The target, large ribosomal subunit protein bL28 from Chloroflexota: MAKCELTGKIPQSGNNVSHAKNRNKRKFKPNLQKVSFWSSKLNKKISITAATSAIRDIDKAGSFDVYLIKTNNSYLSNKLKKVQKEIISNS

The starting binder, a miniprotein of 88 residues: GVLFPYIENGKEFTLRLELEPKNEDEYRYIIYTYAGRDLNPPPLRRIENTISKSEGPEEQLVNIIVYIFGVDEKALAKAVRELFRQVQ

A model of the two together, with the target as the first chain:
Amino acid sequence: MAKCELTGKIPQSGNNVSHAKNRNKRKFKPNLQKVSFWSSKLNKKISITAATSAIRDIDKAGSFDVYLIKTNNSYLSNKLKKVQKEIISNS
Amino acid sequence: GVLFPYIENGKEFTLRLELEPKNEDEYRYIIYTYAGRDLNPPPLRRIENTISKSEGPEEQLVNIIVYIFGVDEKALAKAVRELFRQVQ
């Protein structure tokens, strides 16, 4: 089952749209997206699968590199653990 | 595709929205984010996924982009409507 490489989050079966009358509008529940980010520390593109909430958190941190340095290593995919180490080494 | 400029923290960005039919049941979308209005440098971010054709695809895409980027929903809805018109 696919999961977020940043947080370990797995899509829930209840992530499909609910038609409850939140009339004004119903908020989209987080889901997984294929996303790539430019890493200025590594001068290359990093492609991952990530929950939309994690993508939002990266934007709030200001950059992918800043977010990744601050992220708890235990939730990262093996690929991103290596990327995190590489970014820290090049800081 | 459609360009949607927006401002975040006093800095200008541009979303480049692309949409195409993937199969009978789905559209594929791509969202690129660029700093400023110049699209020649590599984009800061590229997001790609699919959306079902049968469950309000325009509203779904608007909701996704508003959730991620926090942009004005009414302005974005106009851009997304144009994006879907181009695919028709």
């Amino acid at each position: 089952m696919a999961k977020c490489e940043l947080t370990g989050k797995i899509p829930q079966s209840g992530n499909n749209v609910s038609h409850a009358k939140n009339r004004n509008k119903r908020k989209f529940k987080p889901n997984l997206q294929k996303v790539s980010f430019w890493s200025s520390k590594l001068n290359k593109k990093i492609s991952i699968t990530a929950a939309t909430s994690a993508i939002r958190d990266i934007d709030k941190a200001g950059s992918f590199d800043v977010y990744l340095i601050k992220t708890n290593n235990s939730y990262l995919s093996n690929k991103l653990k290596k990327v995190q180490k590489e970014i820290i080494s090049n800081s | 595709g459609v360009l949607f400029p927006y401002i975040e923290n006093g800095k200008e960005f541009t979303l480049r929205l692309e949409l195409e039919p993937k199969n009978e049941d789905e559209y594929r979308y791509i969202i690129y984010t660029y700093a400023g209005r110049d699209l020649n440098p590599p984009p800061l971010r590229r997001i790609e996924n699919t959306i079902s054709k049968s469950e309000g695809p325009e509203e779904q895409l608007v909701n996704i982009i508003v959730y991620i980027f926090g942009v004005d929903e009414k302005a974005l809805a106009k851009a997304v409507r144009e994006l879907f018109r181009q695919v028709q």

The site on the target combines a strand, running from L32 to W38, with a helical face that presents T52, I55, R56 and D59. The binder lays its fourth strand alongside the target strand, so that binder L44, R46 and E48 form backbone hydrogen bonds with target W38, S36 and K34, respectively. Between these rungs, binder R45 and I47 rest against a largely nonpolar surface. Binder Y29 and N49 hydrogen-bond to target Q33, while Y67 and I68, on the binder's first helix, meet the target helix at T52.

All structures and binding outcomes described here are computed predictions, and none has been measured in an experiment. Each design makes one replacement in the parent sequence, meaning the best sequence up to that point, and is compared with it.

## Design 1: L44R

Binder L44, on the fourth strand, pairs through its backbone with target W38. Replacing it with arginine is predicted to weaken binding, and the binder can no longer be placed reliably on the target. Arginine has the same backbone groups, so the likely cause is its charged side chain, which may be hard to accommodate here. Leucine stays.

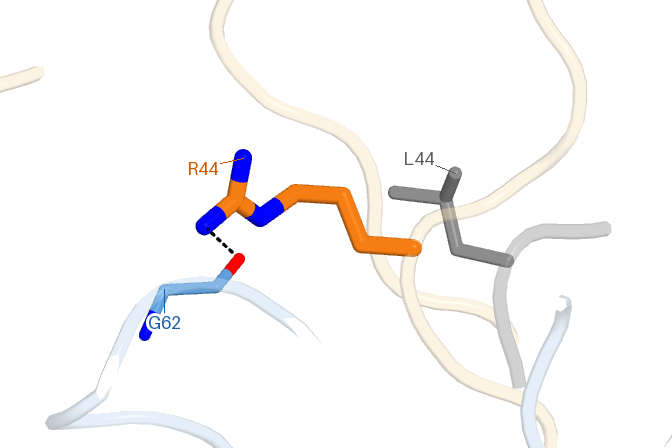
Binder replacement L44R near target G62, with the old side chain in gray, the new one in orange and the target in blue. Dashes in these pictures mark polar contacts in a single prediction; only those that persist from model to model count as bonds in the text.

## Design 2: Y67F

On the binder's first helix, Y67 lies against target T52 and R56, and its backbone hydrogen-bonds to R56. With phenylalanine in its place, the design ranks about the same. These contacts all survive, which suggests that the hydroxyl contributes little. The parent sequence is unchanged.

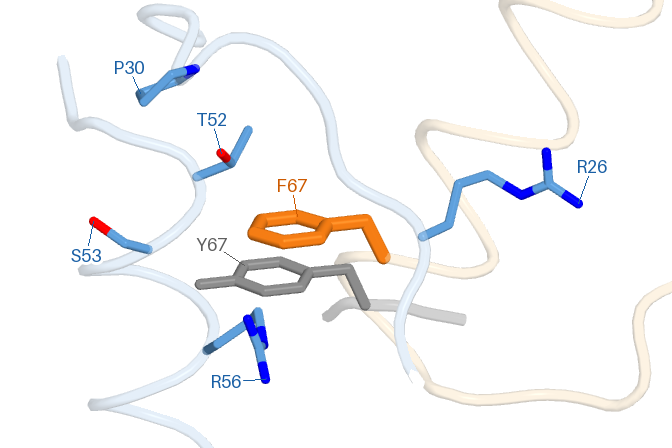
Binder Y67F with target R26, P30, T52, S53 and R56.

## Design 3: N63E

Binder N63, on the same helix, has no consistent contact with the target. A glutamate here is computed to be roughly neutral. It only grazes target K27 and F28, apparently too loosely for its charge to gain much from the lysine, and it is not carried forward.

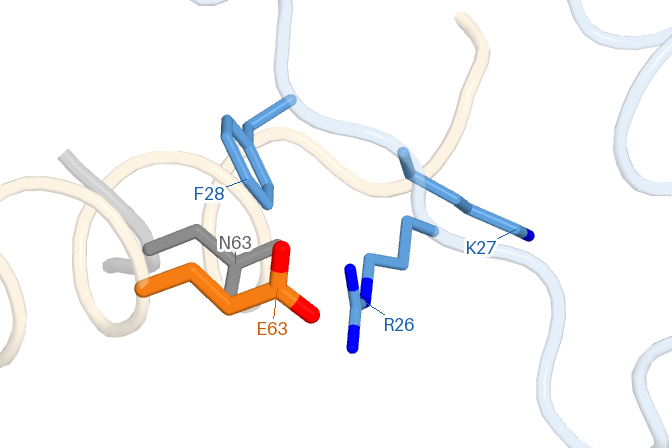
Binder N63E beside target R26, K27 and F28.

## Design 4: N63I

The same binder asparagine, without a regular partner on the target, now becomes isoleucine. This design ranks worse and yields no dependable bound arrangement, so contacts cannot explain the result. Since asparagine and glutamate are both tolerated, the position may prefer a polar side chain to a branched, nonpolar one. N63 is retained.

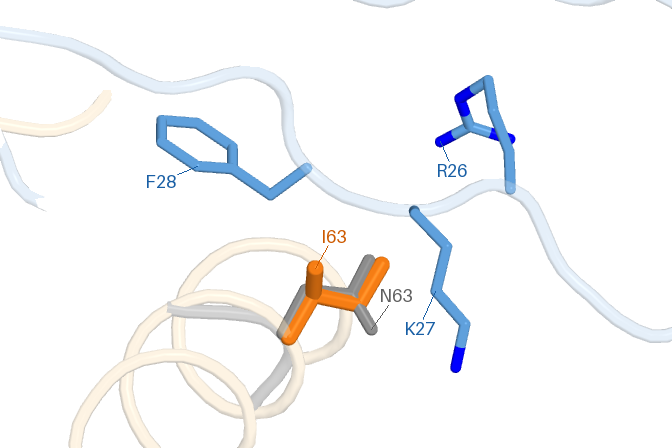
Binder N63I, laid onto the pose of the parent sequence, with target R26, K27 and F28.

## Design 5: I64M

Binder I64, also on the first helix, makes only glancing contact with target Q33. Its replacement by methionine is predicted to strengthen binding greatly. M64 settles against target Q33 and T52, and binder I68 now reaches target I55. Binder E8 also comes close to the like charge of target D59, evidently at a tolerable cost. Removing a branch next to the backbone may let the helix seat better, so the gain need not arise from methionine's own contacts. I64M enters the parent sequence.

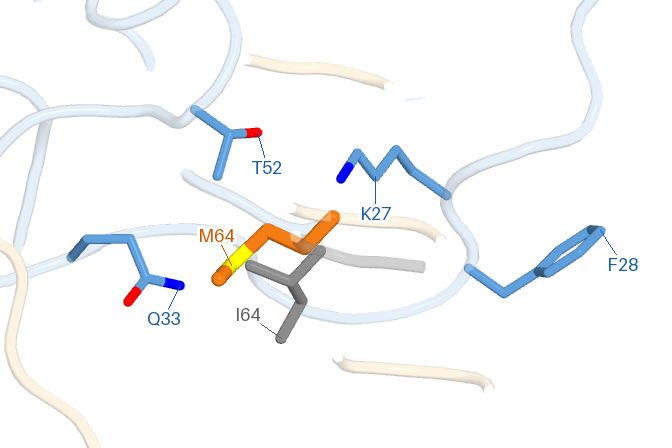
Binder I64M among target K27, F28, Q33 and T52.

## Design 6: T33K

On the binder's third strand, T33 makes no lasting contact with the target. Lysine at this position is computed to be highly favorable. It forms a salt bridge with target D59, using a reach and a positive charge that threonine lacks. It may also ease the repulsion between that aspartate and binder E8. This design becomes the parent sequence.

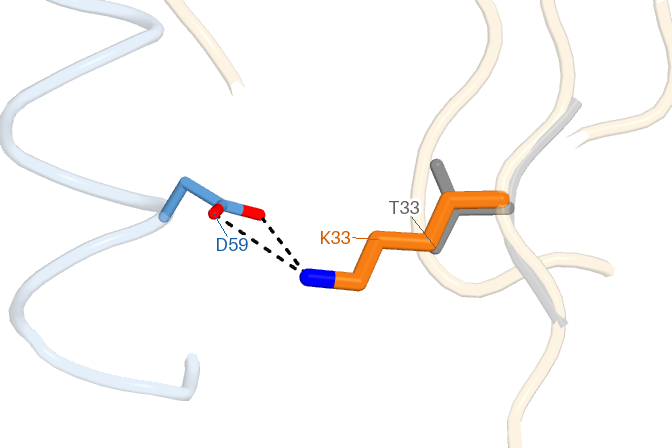
Binder T33K and target D59.

## Design 7: F69Y

In the current parent sequence, F69 of the binder's first helix rests against target D59. Changing it to tyrosine is predicted to weaken binding. The ring still lies against D59, so the contacts offer no clear explanation. One possibility is that the added hydroxyl is crowded or partly buried without a good partner. Phenylalanine is kept.

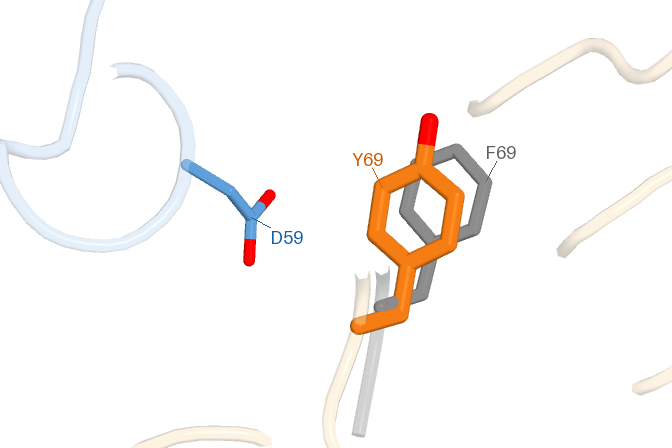
Binder F69Y next to target D59.

## Design 8: K33Y

Tyrosine replaces binder K33, the salt-bridge partner of target D59. The replacement is computed to be unfavorable. Y33 merely brushes D59, and binder F69 loses its contact with that residue. Binder L44 gains packing against target W38, and binder E8 is no longer close to D59, but these shifts do not compensate. The loss of the charge pair is the likely cause, in keeping with the poorer showing of threonine here. K33 remains.

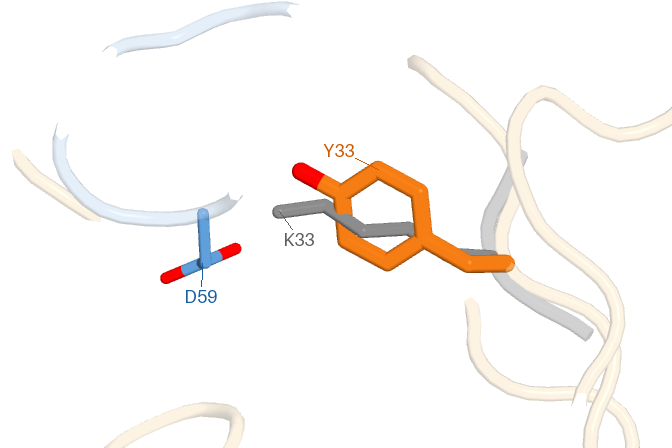
Binder K33Y with target D59.

## Design 9: R45I

Binder R45, on the fourth strand, lies against target F37 and D59 and forms a salt bridge with the latter. With isoleucine in its place, the design ranks better. I45 keeps the packing against both residues, although the salt bridge is gone. A compact, β-branched side chain probably suits both the strand and the neighboring aromatic ring, and with binder K33 already serving D59, arginine's charge may be dispensable. R45I is carried forward.

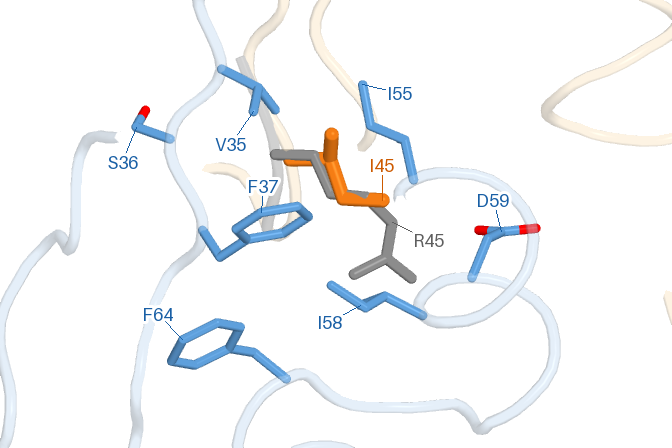
Binder R45I amid target V35, S36, F37, I55, I58, D59 and F64.

## Design 10: L44F

Binder L44, whose backbone pairs with target W38, is replaced by phenylalanine. Predicted binding is essentially unchanged. The backbone pairing persists, the ring meets target I58, G62 and S63, and binder I45 gains contact with target I55. The position seems to accept nonpolar side chains more readily than arginine, but a broader contact surface does not by itself improve the design. The parent sequence keeps leucine.

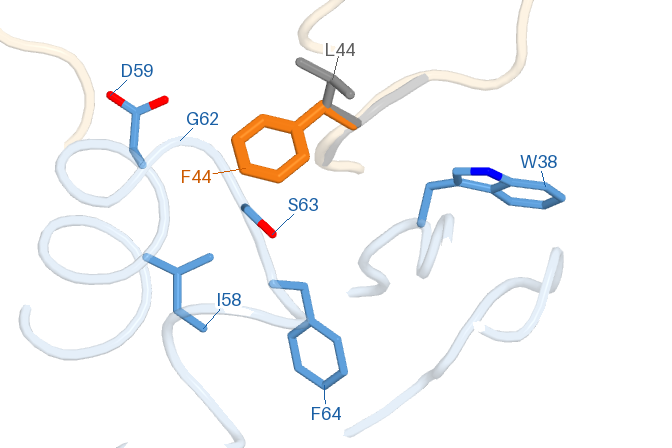
Binder L44F with target W38, I58, D59, G62, S63 and F64.

## Design 11: F69M

Methionine takes the place of binder F69, which leans on target D59. The design ranks about level with the parent sequence, even though M69 hardly reaches the aspartate. Close aromatic packing therefore seems unnecessary, and the penalty for tyrosine more plausibly reflects its hydroxyl. The replacement is not adopted.

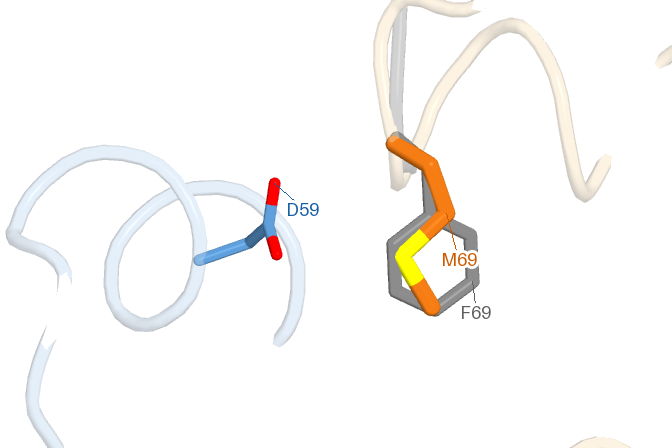
Binder F69M near target D59.

## Design 12: R85K

Binder R85 sits on the second helix and has no sustained contact with the target. Exchanging it for lysine is computed to make little difference. Lysine also finds no partner, and it preserves the charge, so the interface presumably feels little of the change. R85 stays.

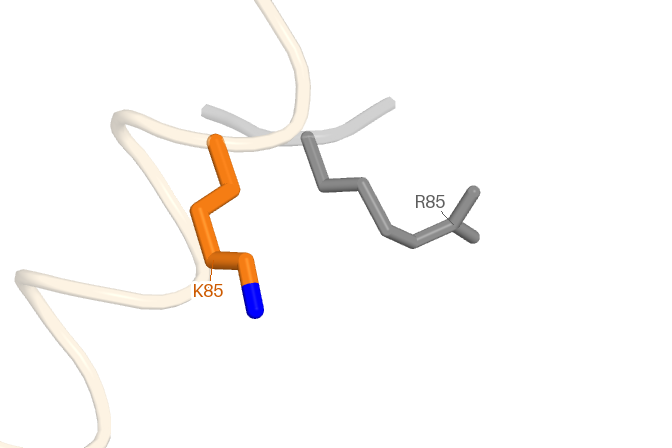
Binder R85K, with no target residue close enough to be drawn.

## Design 13: Y67F

Y67F is now made in a parent sequence carrying M64, K33 and I45, where binder Y67 touches target S53 as well as T52 and R56. The ranking is again about the same. Phenylalanine preserves this packing and the backbone hydrogen bond to R56, so the hydroxyl appears dispensable in both backgrounds. Tyrosine is retained.

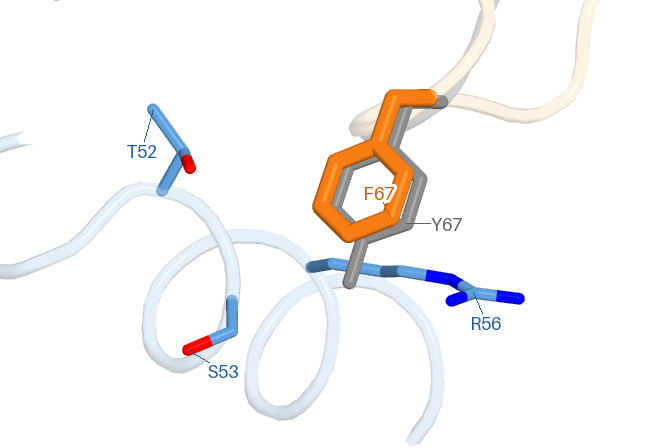
Binder Y67F against target T52, S53 and R56.

## Design 14: M64T

Binder M64, which at this stage rests on target T52, becomes threonine. The replacement is predicted to leave binding much as it was. T64 loses that packing and only skims target Q33, as the original isoleucine did.

Threonine is β-branched too, so neither branching alone nor contact with T52 accounts for methionine's large advantage over isoleucine. Perhaps isoleucine's greater bulk near the backbone is the obstacle, or perhaps binder K33 and I45 now make the interface less dependent on this position. M64 remains in the parent sequence.

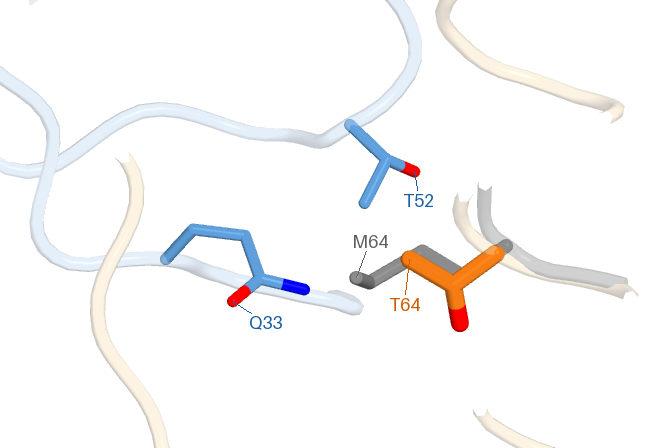
Binder M64T with target Q33 and T52.

## Design 15: P42Q

In the loop before the binder's fourth strand, P42 lies against target W38. Glutamine here is computed to be about neutral. It contacts the same tryptophan, suggesting that proline's rigid ring is not required to cover this surface. The parent sequence is unchanged.

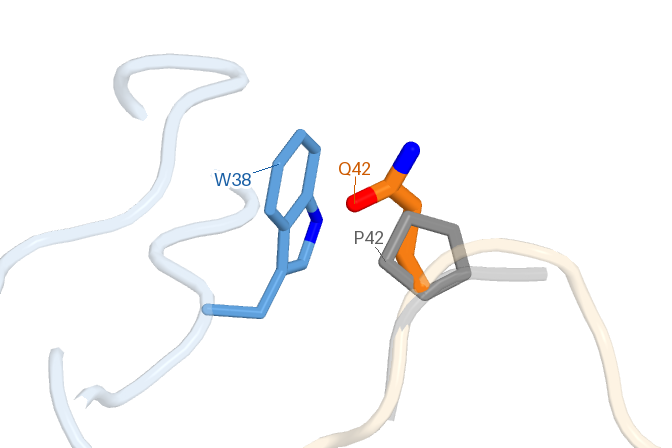
Binder P42Q beside target W38.

## Design 16: Y29F

Binder Y29, on the third strand, hydrogen-bonds to target Q33. When phenylalanine replaces it, the design ranks much like the parent sequence. The hydrogen bond disappears and only a faint contact with Q33 is left. That bond may be worth little on balance, as is common when polar groups can bond to water instead. Y29 is kept.

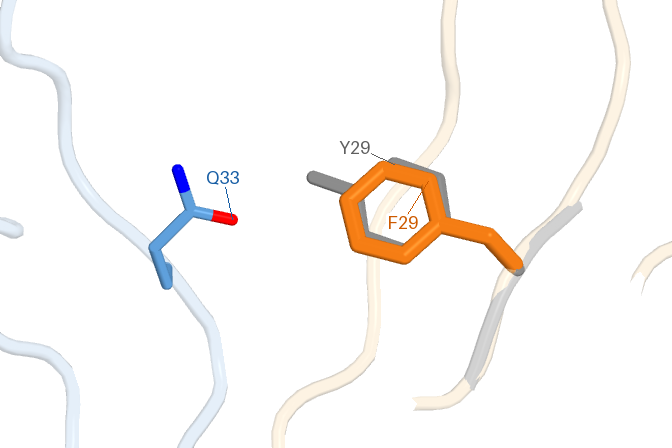
Binder Y29F and target Q33.

## Design 17: Y29R

Arginine now replaces binder Y29, the same hydrogen-bond partner of target Q33. This is predicted to weaken binding severely, and no trustworthy placement of the binder emerges. Given the tolerance for phenylalanine, the aromatic ring is the probable requirement. It may support the binder's own packing near the interface in a way that a flexible, charged chain cannot. Tyrosine stays.

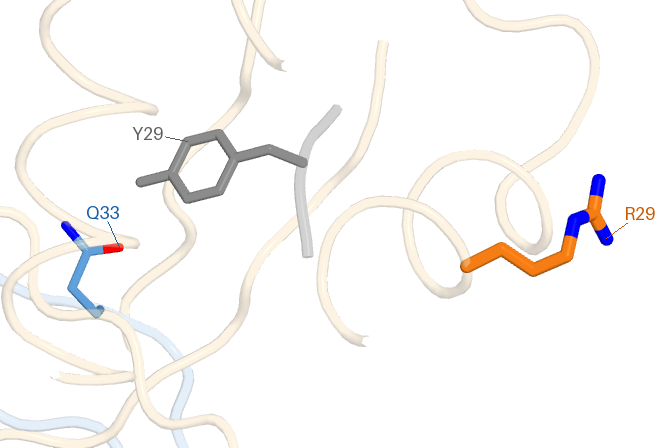
Binder Y29R, laid onto the pose of the parent sequence, with target Q33.

## Design 18: R46E

Binder R46 pairs through its backbone with target S36. Reversing its charge with glutamate has no clear effect on predicted binding. The strand pairing holds, and E46 adds a salt bridge to target K45. The attraction may be offset by the cost of ordering and partly desolvating the side chains. The replacement is not carried forward.

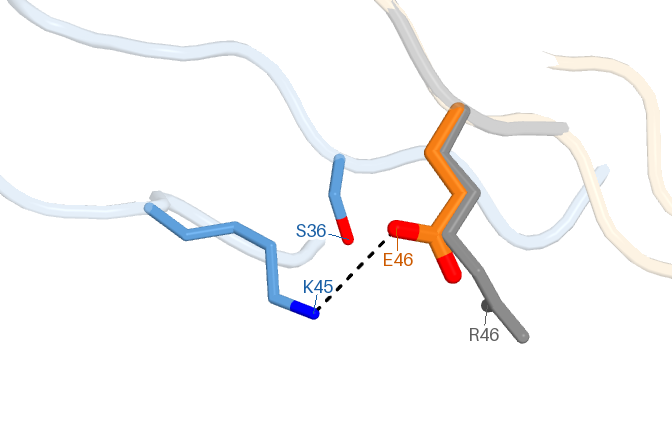
Binder R46E with target S36 and K45.

## Design 19: A35D

Binder A35, on the third strand, has no persistent contact with the target. With aspartate there, the design ranks no better or worse. D35 does not engage the target either, which probably explains why the added charge is tolerated. Alanine is retained.

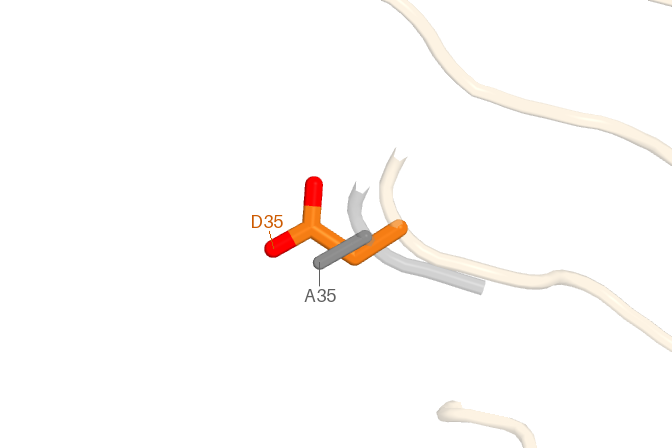
Binder A35D, with no target residue near enough to be shown.

## What the target asks of a binder

The best sequence overall is that of design 9, which carries T33K, R45I and I64M. It ranks far better than the starting binder, and its interface is predicted with confidence.

Its sequence: GVLFPYIENGKEFTLRLELEPKNEDEYRYIIYKYAGRDLNPPPLIRIENTISKSEGPEEQLVNMIVYIFGVDEKALAKAVRELFRQVQ

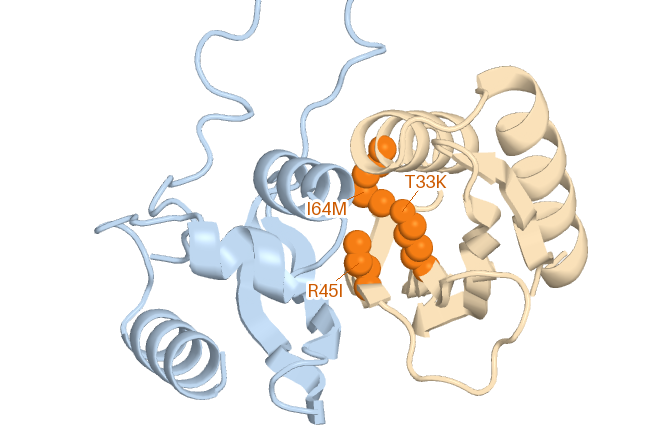
The whole final complex, with the target in pale blue, the binder in pale orange and the side chains from T33K, R45I and I64M as orange spheres.

The predictions favor a binder that pairs with the target strand through the backbone of positions 44, 46 and 48 and covers the adjoining surface with nonpolar side chains. Binder I45 meets target F37, and binder I47 meets target V35 and I55. Binder N49 adds hydrogen bonds to target L32 and Q33, although positions 47 to 49 are not varied here. Target D59 is best served by a lysine at binder position 33, and with that in place, isoleucine is preferred to arginine at 45.

On the binder's first helix, the predictions support tyrosine or phenylalanine at 67 against target T52, S53 and R56, with binder I68 alongside. Methionine is favored over isoleucine at 64, though threonine does about as well as methionine in the final background. Binder position 69 accepts phenylalanine or methionine, position 44 leucine or phenylalanine, and position 29 an aromatic ring with or without a hydroxyl.

The binder residues that the predictions disfavor are arginine at 44 and especially at 29, isoleucine at 63, and tyrosine at 33 or 69. Added contacts around the edge of the site, whether from a larger ring at 44 or a salt bridge at 46, bring no clear predicted gain.